Student: The target is an Hpt domain-containing protein from Fundidesulfovibrio: MDINRVPQALRPLLPEFVASGRETLARVREAVAAGEWEAARKAAHALKGSCQLFQLRELGEAARLAEEALLRGEGAREELREFEELLEAVASGK

The starting nanobody, numbered sequentially along its chain, is: QVQLVESGGRLVQTGGSLRLSCAASGDIFSIETVGWFRQAPGKEREFVAAIDWDDGRTYYADSVAGRFTISRDNAKNTVALQMNSLKPEDTAIYYCAAKSKYSTDIRYGYWGQGTQVTVSS

Predicted starting complex, target first:
């Protein structure tokens, strides 16, 4: 994942982006665990929007795939794991 | 092909504690997530807590966070719900439920028969 694509003005906000992404991911997982389809889908949609703003394409694609799985009534477990791995790579500068 | 049997429900006083147990049998290797739900008379069934079978992540409804703890004993194929600081609002039939890792469905596919918890004022 290429963090150099992040707009220069937004790079100082990457730590807040990562923290917000972790919190939103937890909300998606909680909604999935509760079987609450609409709440899970809405939270996954929010993840996608933030990733697009920061131009983190692989992360945004994982969020999009998770949202699409939830739209089909699926739990999106693999998609959420991929998102988490990519998010932690951003956190470590990779 | 997973069977779930709850136990431990009884009458307790407000402020008391109670531990529920859910015994899983059958195709236990197909389990992805085990959850607890509850249903009070005249209300819809609501989520209480869940635990992921493989990585041990736990999830709690806001109404029980900090008071209830879900845990797993893999040696006995059981899931427990420790309920502390009980309130009359916690009165309900408590159900154990499981999701299969072979199903992509967000819904829980296996359900126990329930155990009654009554919290007196």
């Amino acid at each position: 994942m290429d963090i150099n694509r992040v707009p220069q003005a937004l790079r100082p906000l990457l730590p807040e982006f990562v923290a917000s992404g972790r919190e939103t991911l937890a909300r998606v997982r909680e909604a999935v665990a509760a079987g609450e389809w609409e709440a899970a889908r809405k939270a996954a949609h929010a993840l996608k929007g933030s990733c697009q703003l920061f131009q983190l394409r692989e992360l945004g694609e994982a969020a999009r795939l998770a949202e699409e799985a939830l739209l089909r009534g699926e739990g999106a477990r693999e998609e959420l794991r991929e998102f988490e791995e990519l998010l932690e790579a951003v956190a470590s500068g990779k | 092909q997973v069977q779930l049997v709850e136990s431990g429900g009884r009458l307790v006083q407000t402020g008391g504690s109670l531990r529920l147990s859910c015994a899983a049998s059958g195709d236990i290797f197909s389990i992805e997530t085990v959850g607890w739900f509850r249903q009070a008379p005249g209300k819809e069934r609501e989520f209480v807590a869940a635990i992921d079978w493989d990585d041990g992540r736990t999830y709690y409804a806001d109404s029980v966070a900090g008071r209830f703890t879900i845990s797993r004993d893999n040696a006995k194929n059981t899931v427990a719900l420790q309920m502390n600081s009980l309130k009359p609002e916690d009165t309900a039939i408590y159900y154990c439920a499981a999701k299969s890792k072979y199903s992509t469905d967000i819904r829980y596919g296996y359900w126990g028969q329930g155990t009654q918890v009554t919290v007196s004022s």

Tutor: All structures and binding outcomes here are predictions, with no measured affinities behind them.

Student: What happens when the nanobody gets Glu32Pro and Asp54Ser?

Tutor: Computed binding goes down sharply. Glu32 in CDR1 rests against the target's Arg77, which Asp54 in CDR2 only grazes. The variant cannot be placed reliably, so its contacts are unknown. Losing acidic groups near an arginine may hurt, as may proline's rigidity. The starting design remains the baseline.

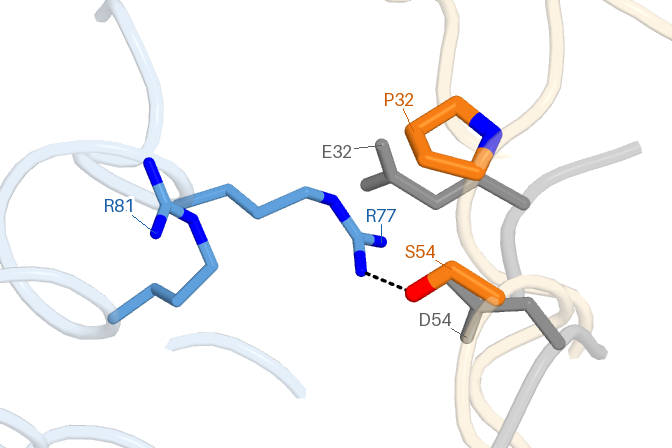
Glu32Pro and Asp54Ser near the target's Arg77 and Arg81, with old side chains gray, new ones orange and target residues blue. Here and below, any dashes link polar atoms that lie close in one sampled model; the description keeps to bonds found in a majority of the models.

Student: And Glu32Trp, Asp52Trp and Tyr108Thr?

Tutor: Predicted binding is far weaker, with no dependable placement. Bulky rings replace Glu32 and Asp52, whose charge pairs with the target's Arg77. In CDR3, threonine replaces a tyrosine that lies against the target's Ala33 and hydrogen-bonds to its backbone. Any of these could be responsible.

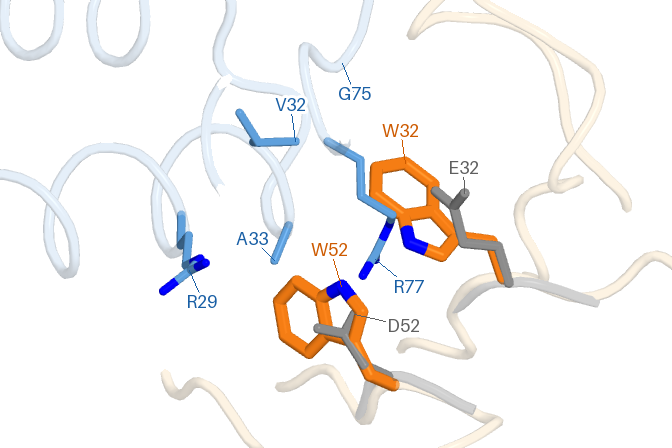
Asp52Trp and Glu32Trp, overlaid on the baseline pose, near the target's Arg29, Val32 and Arg77.

Student: What about Thr104Ser with Tyr108Leu?

Tutor: The pair is predicted to weaken binding greatly and leaves the pose uncertain. Thr104 in CDR3 touches the target's Glu74 and shares a backbone hydrogen bond with its Gly75. Serine could keep that bond, whereas leucine lacks Tyr108's hydroxyl, so position 108 is a reasonable suspect.

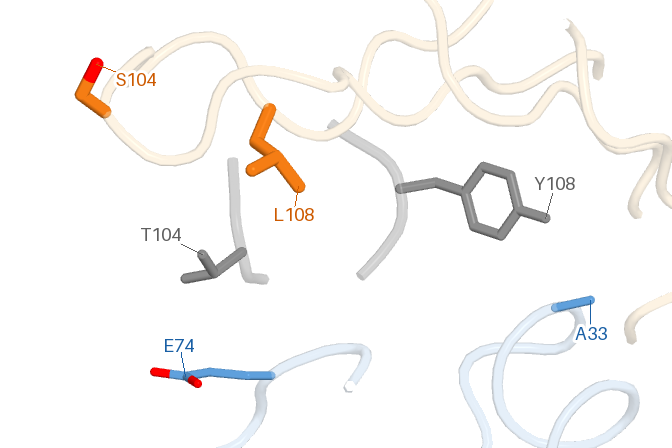
Thr104Ser and Tyr108Leu, overlaid on the baseline pose, with the target's Ala33 and Glu74.

Student: How do Arg57His and Tyr108His fare?

Tutor: Computed binding drops steeply, and no trustworthy pose emerges. Arg57 in CDR2 forms a salt bridge with the target's Glu84 and lies along its Arg29, despite their like charges. Histidine, shorter and mostly neutral, is unlikely to preserve that bridge or match Tyr108's reach.

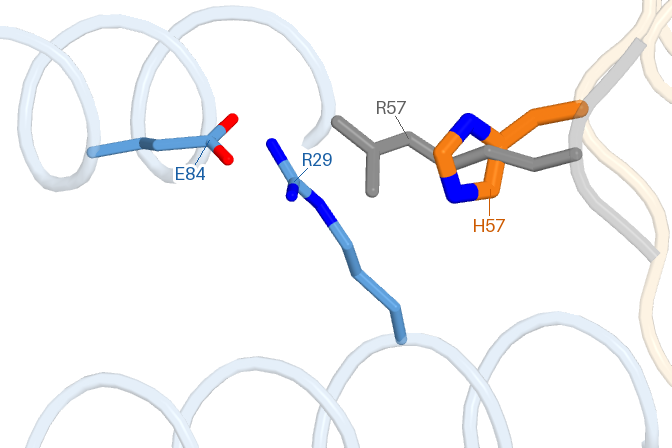
Arg57His with the target's Arg29 and Glu84.

Student: Suppose CDR3 takes Tyr102Arg and Thr104Arg.

Tutor: Predicted binding is stronger, and this variant becomes the baseline. Arg104 keeps threonine's contacts and adds salt bridges to the target's Glu74, Glu78 and Glu79, apparently outweighing the like charge of its nearby Arg72. The binder's Ile106 also gains contact with the target's Gly75. Position 102 makes no lasting contact before or after, so Arg104 is the likelier contributor, though it is not isolated.

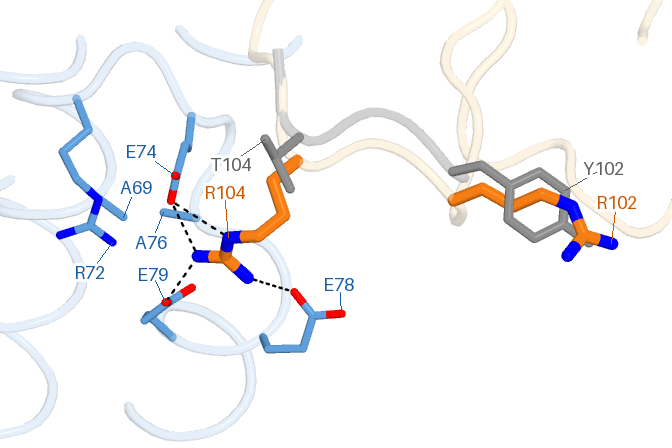
Thr104Arg and Tyr102Arg, with the target's Arg72, Glu74, Glu78 and Glu79.

Student: What do Tyr59Lys and Arg104Ser do?

Tutor: They are predicted to weaken binding severely, leaving the placement unresolved. Tyr59 in CDR2 covers the target's Arg29, Glu30 and Ala33, a helix surface that probably suits a flat ring better than flexible lysine. Serine, meanwhile, cannot form Arg104's salt bridges.

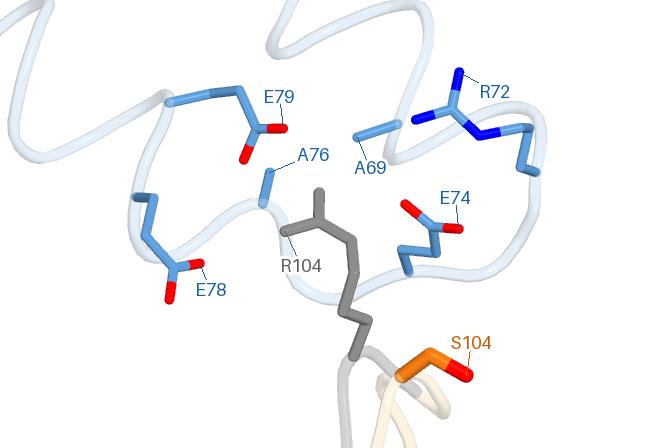
Arg104Ser, overlaid on the baseline pose, near the target's Glu74, Glu78 and Glu79.

Student: How about Glu32Asp and Tyr108Trp?

Tutor: Computed binding goes down a long way, and the pose is unreliable. In this baseline, Glu32 forms a salt bridge with the target's Arg77, which the shorter aspartate may struggle to reach. Tryptophan stays aromatic but is wider than tyrosine and holds its hydrogen-bond donor elsewhere.

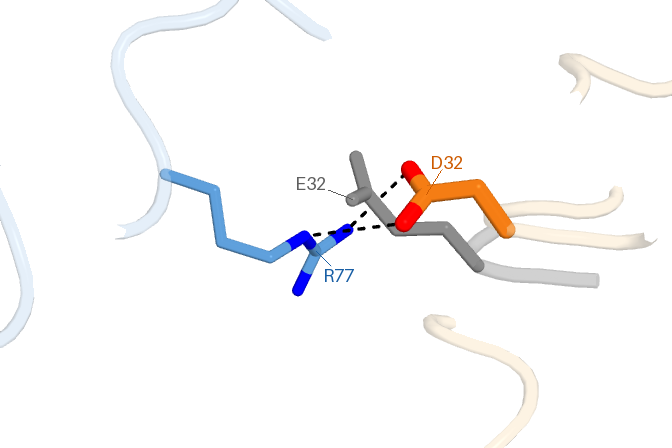
Glu32Asp beside the target's Arg77.

Student: What comes of Tyr59His, Arg104Val and Asp105Thr?

Tutor: Much weaker predicted binding, without a credible pose. Valine removes the positive charge facing the target's glutamates, and histidine shrinks the ring at 59. Asp105 only brushes the target's loop from Gly73 to Gly75, so its contacts offer little explanation.

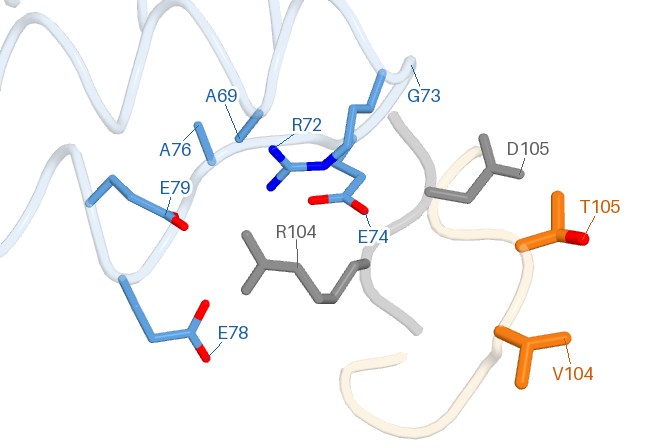
Arg104Val and Asp105Thr, overlaid on the baseline pose, near the target's Gly73, Glu74, Glu78 and Glu79.

Student: And Tyr59Glu with Ile106Leu?

Tutor: Predicted binding falls heavily, and the nanobody's position is uncertain. Ile106 in CDR3 nestles against the target's Val32, Trp37, Gly73 and Gly75, with a backbone hydrogen bond to Gly73. Leucine branches differently, but the bigger chemical change is at 59, where an acid replaces the ring beside the target's Glu30.

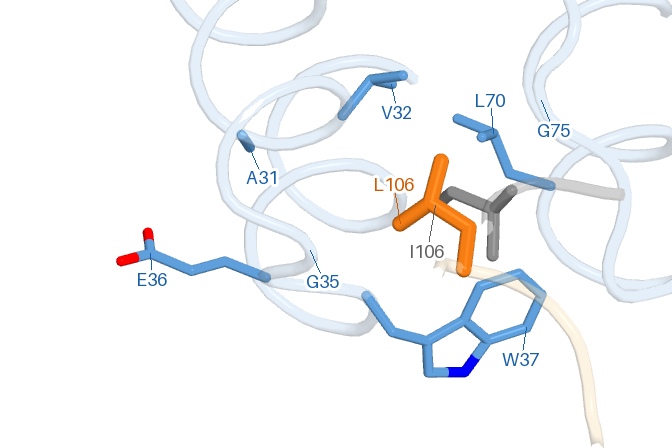
Ile106Leu near the target's Val32, Trp37, Leu70 and Gly75.

Student: What if Arg57Glu, Tyr59Phe and Ile106Gly are combined?

Tutor: Computed binding goes down drastically, with no reliable complex to inspect. Glutamate reverses the charge that pairs with the target's Glu84, phenylalanine drops Tyr59's hydroxyl, and glycine removes Ile106's side chain. The charge reversal is a plausible cause, but the effects cannot be separated.

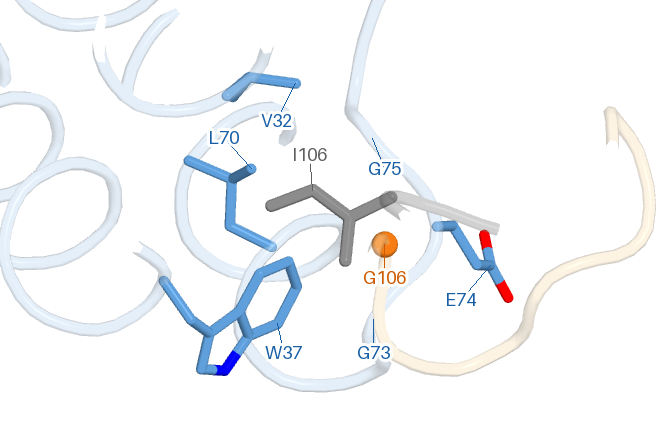
Ile106Gly with the target's Val32, Trp37, Gly73 and Gly75.

Student: Where do Arg57Ser, Tyr59His and Lys101Arg lead?

Tutor: To weaker predicted binding, though less dramatically. His59 still covers the target's Arg29, Glu30 and Ala33, while position 101 in CDR3 has no stable contact either way. Ser57 loses both the target's Arg29 and the bridge to its Glu84. That seems the likeliest cost, and a new salt bridge between the binder's Asp54 and the target's Arg77 does not make up for it.

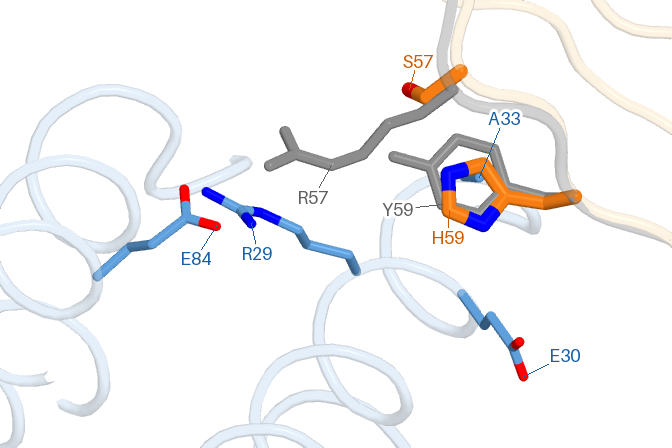
Tyr59His and Arg57Ser with the target's Arg29, Glu30, Ala33 and Glu84.

Student: What about Arg57Leu and Ile106Gly?

Tutor: This combination is predicted to weaken binding greatly. Leu57 holds none of arginine's contacts. Gly106 merely skims the target's Trp37 and neighbouring loop, without the backbone bond to its Gly73, and the binder's Tyr108 no longer lies against the target's Ala33. The grip appears to loosen at both CDR2 and CDR3.

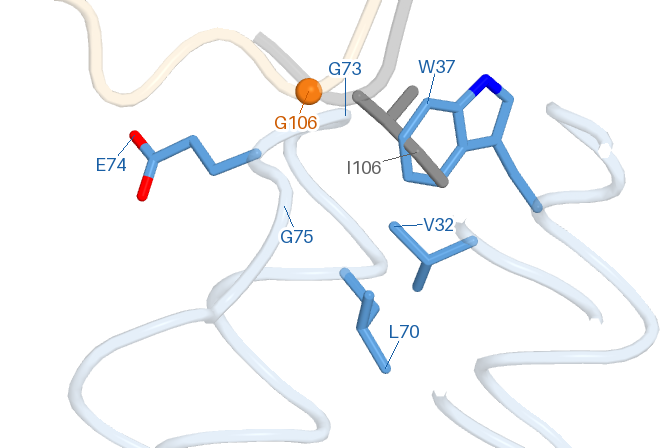
Ile106Gly near the target's Trp37, Gly73, Glu74 and Gly75.

Student: How do Tyr59Ser, Arg104Asn and Tyr108Phe turn out?

Tutor: Predicted binding is much weaker, and the pose cannot be trusted. Serine gives up the ring at 59, asparagine the charge at 104, and phenylalanine the hydroxyl that presumably bonds to the backbone of the target's Ala33. Each loss could contribute.

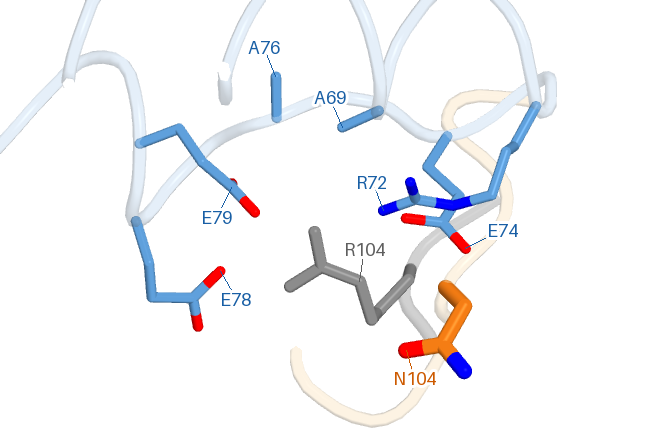
Arg104Asn, overlaid on the baseline pose, near the target's Glu74, Glu78 and Glu79.

Student: And Asp52Glu, Asp55Gly and Ile106Gly?

Tutor: Computed binding goes up, so all are carried into the new baseline. Gly106 loses isoleucine's side-chain contacts but keeps the backbone bond to the target's Gly73. CDR2 positions 52 and 55 have no persistent contact in either the preceding baseline or this variant, so the contacts do not explain the gain. Isoleucine is evidently dispensable here. The earlier Gly106 variants also lacked Arg57, which may account for the difference.

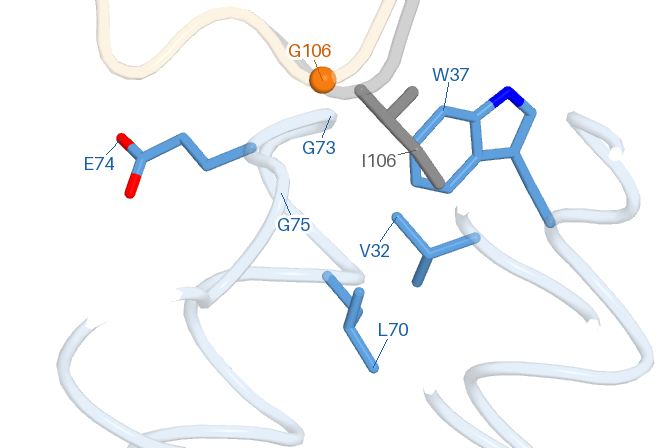
Ile106Gly with the target's Val32, Trp37 and Gly73.

Student: What is the effect of Gly56Arg, Arg104Thr and Tyr108Phe?

Tutor: A large fall in computed binding, with the placement in doubt. Gly56 in CDR2 has no regular contact to lose. Returning to threonine forfeits Arg104's bridges, now to the target's Glu74 and Glu79, and phenylalanine again removes Tyr108's hydroxyl.

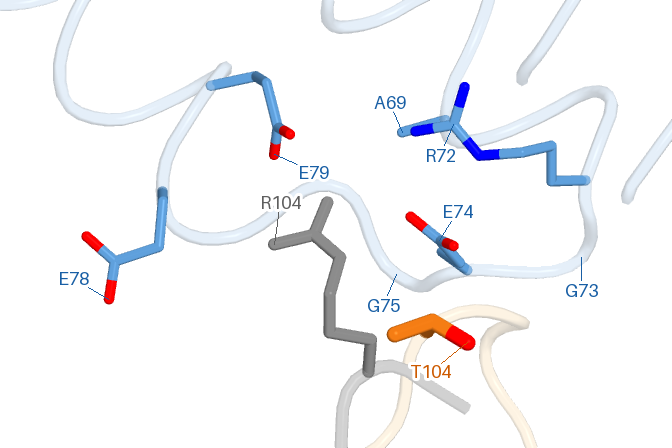
Arg104Thr, overlaid on the baseline pose, near the target's Arg72, Glu74 and Glu79.

Student: What about Tyr59His with Tyr108Arg?

Tutor: Predicted binding is far weaker, with no settled pose. Both tyrosines touch the target's Ala33. Histidine preserves position 59's contacts in an earlier variant, which points tentatively to Arg108, a flexible charged chain that may suit this small nonpolar residue poorly.

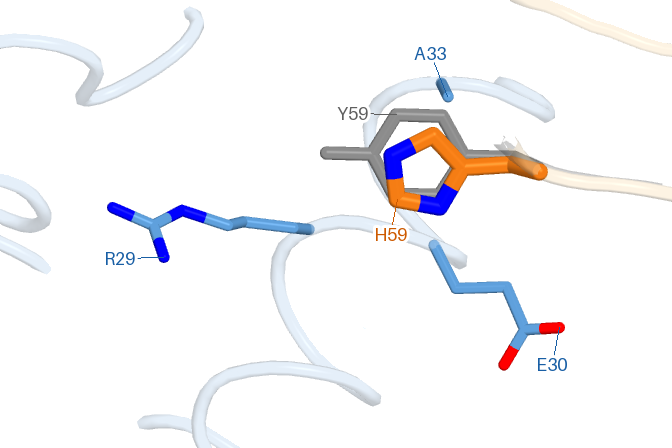
Tyr59His, overlaid on the baseline pose, with the target's Arg29, Glu30 and Ala33.

Student: How do Gly56Arg and Lys101Leu do?

Tutor: They are predicted to strengthen binding, and both join the baseline. Lys101 only grazes the target's Arg77, whereas Leu101 settles against it, perhaps because leucine can meet arginine's hydrocarbon stem without charge repulsion. Arg56 gains a faint contact with the target's Glu84. Either replacement may be helping.

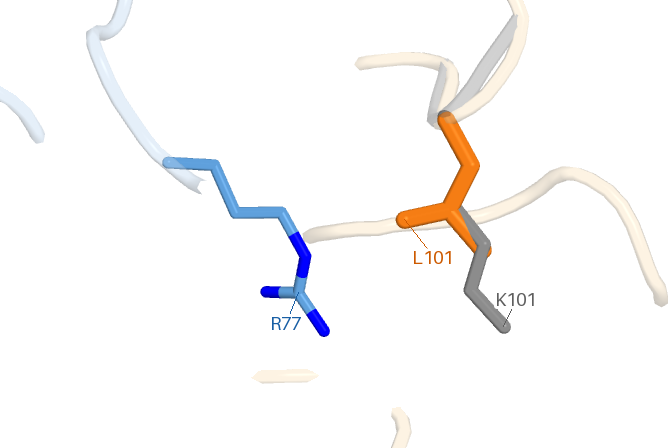
Lys101Leu beside the target's Arg77.

Student: And Arg57Ser with Tyr59Asp?

Tutor: Computed binding goes down steeply, and no convincing pose remains. Serine cannot bridge to the target's Glu84, and aspartate swaps a ring for a negative charge near its Glu30. Ser57 does less badly alongside His59 on an earlier baseline, hinting that a ring at 59 helps.

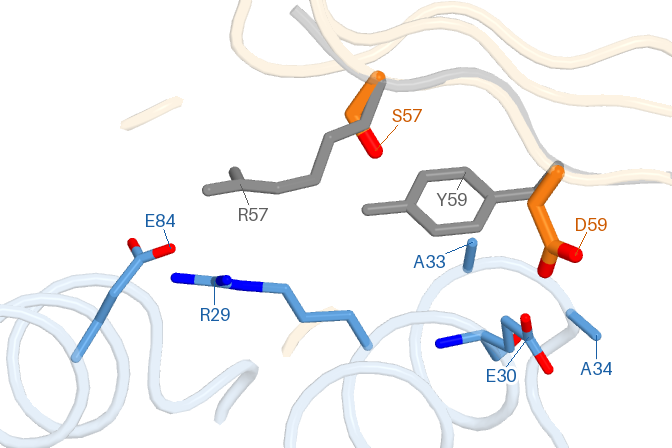
Tyr59Asp and Arg57Ser, overlaid on the baseline pose, near the target's Arg29, Glu30, Ala33 and Glu84.

Student: Which design is best overall?

Tutor: The one carrying Asp52Glu, Asp55Gly, Gly56Arg, Lys101Leu, Tyr102Arg, Thr104Arg and Ile106Gly. Its predicted binding is far stronger than the starting design's, and its interface is modelled with confidence: QVQLVESGGRLVQTGGSLRLSCAASGDIFSIETVGWFRQAPGKEREFVAAIEWDGRRTYYADSVAGRFTISRDNAKNTVALQMNSLKPEDTAIYYCAAKSLRSRDGRYGYWGQGTQVTVSS

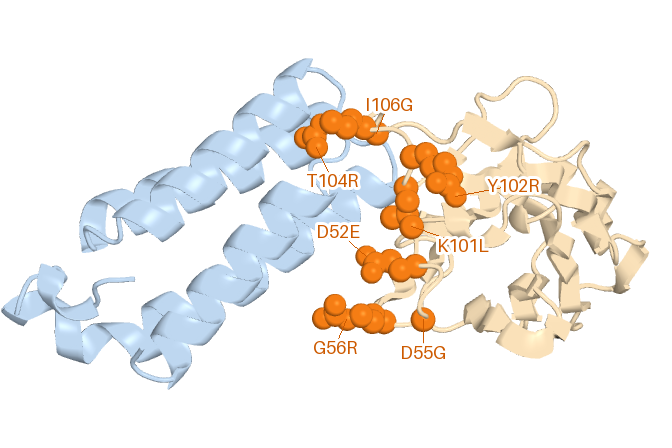
The whole final complex, with the target pale blue, the binder pale orange and side chains that differ from the start as orange spheres.

Student: So what does this target want from a binder?

Tutor: The predictions favor aromatic rings around the target's Ala33, supplied by the binder's Tyr59, Tyr108 and framework Phe47, with Tyr108 also hydrogen-bonding to the backbone there. They favor long positive side chains facing acidic residues: Arg57 toward the target's Glu84, and Arg104 toward its Glu74 and Glu79. Beside the target's Arg77, they favor the binder's Glu32 and a nonpolar Leu101.

The target's backbone offers further hydrogen bonds: its Val32 to the binder's Lys99, its Gly75 to Arg104, and its Gly73 to position 106, where glycine can suffice.

The predictions argue against giving up the arginine at 57 or 104, or replacing Glu32, Tyr59 or Tyr108, even conservatively. Every variant changes several residues at once, however, so each of these preferences is an inference from combinations.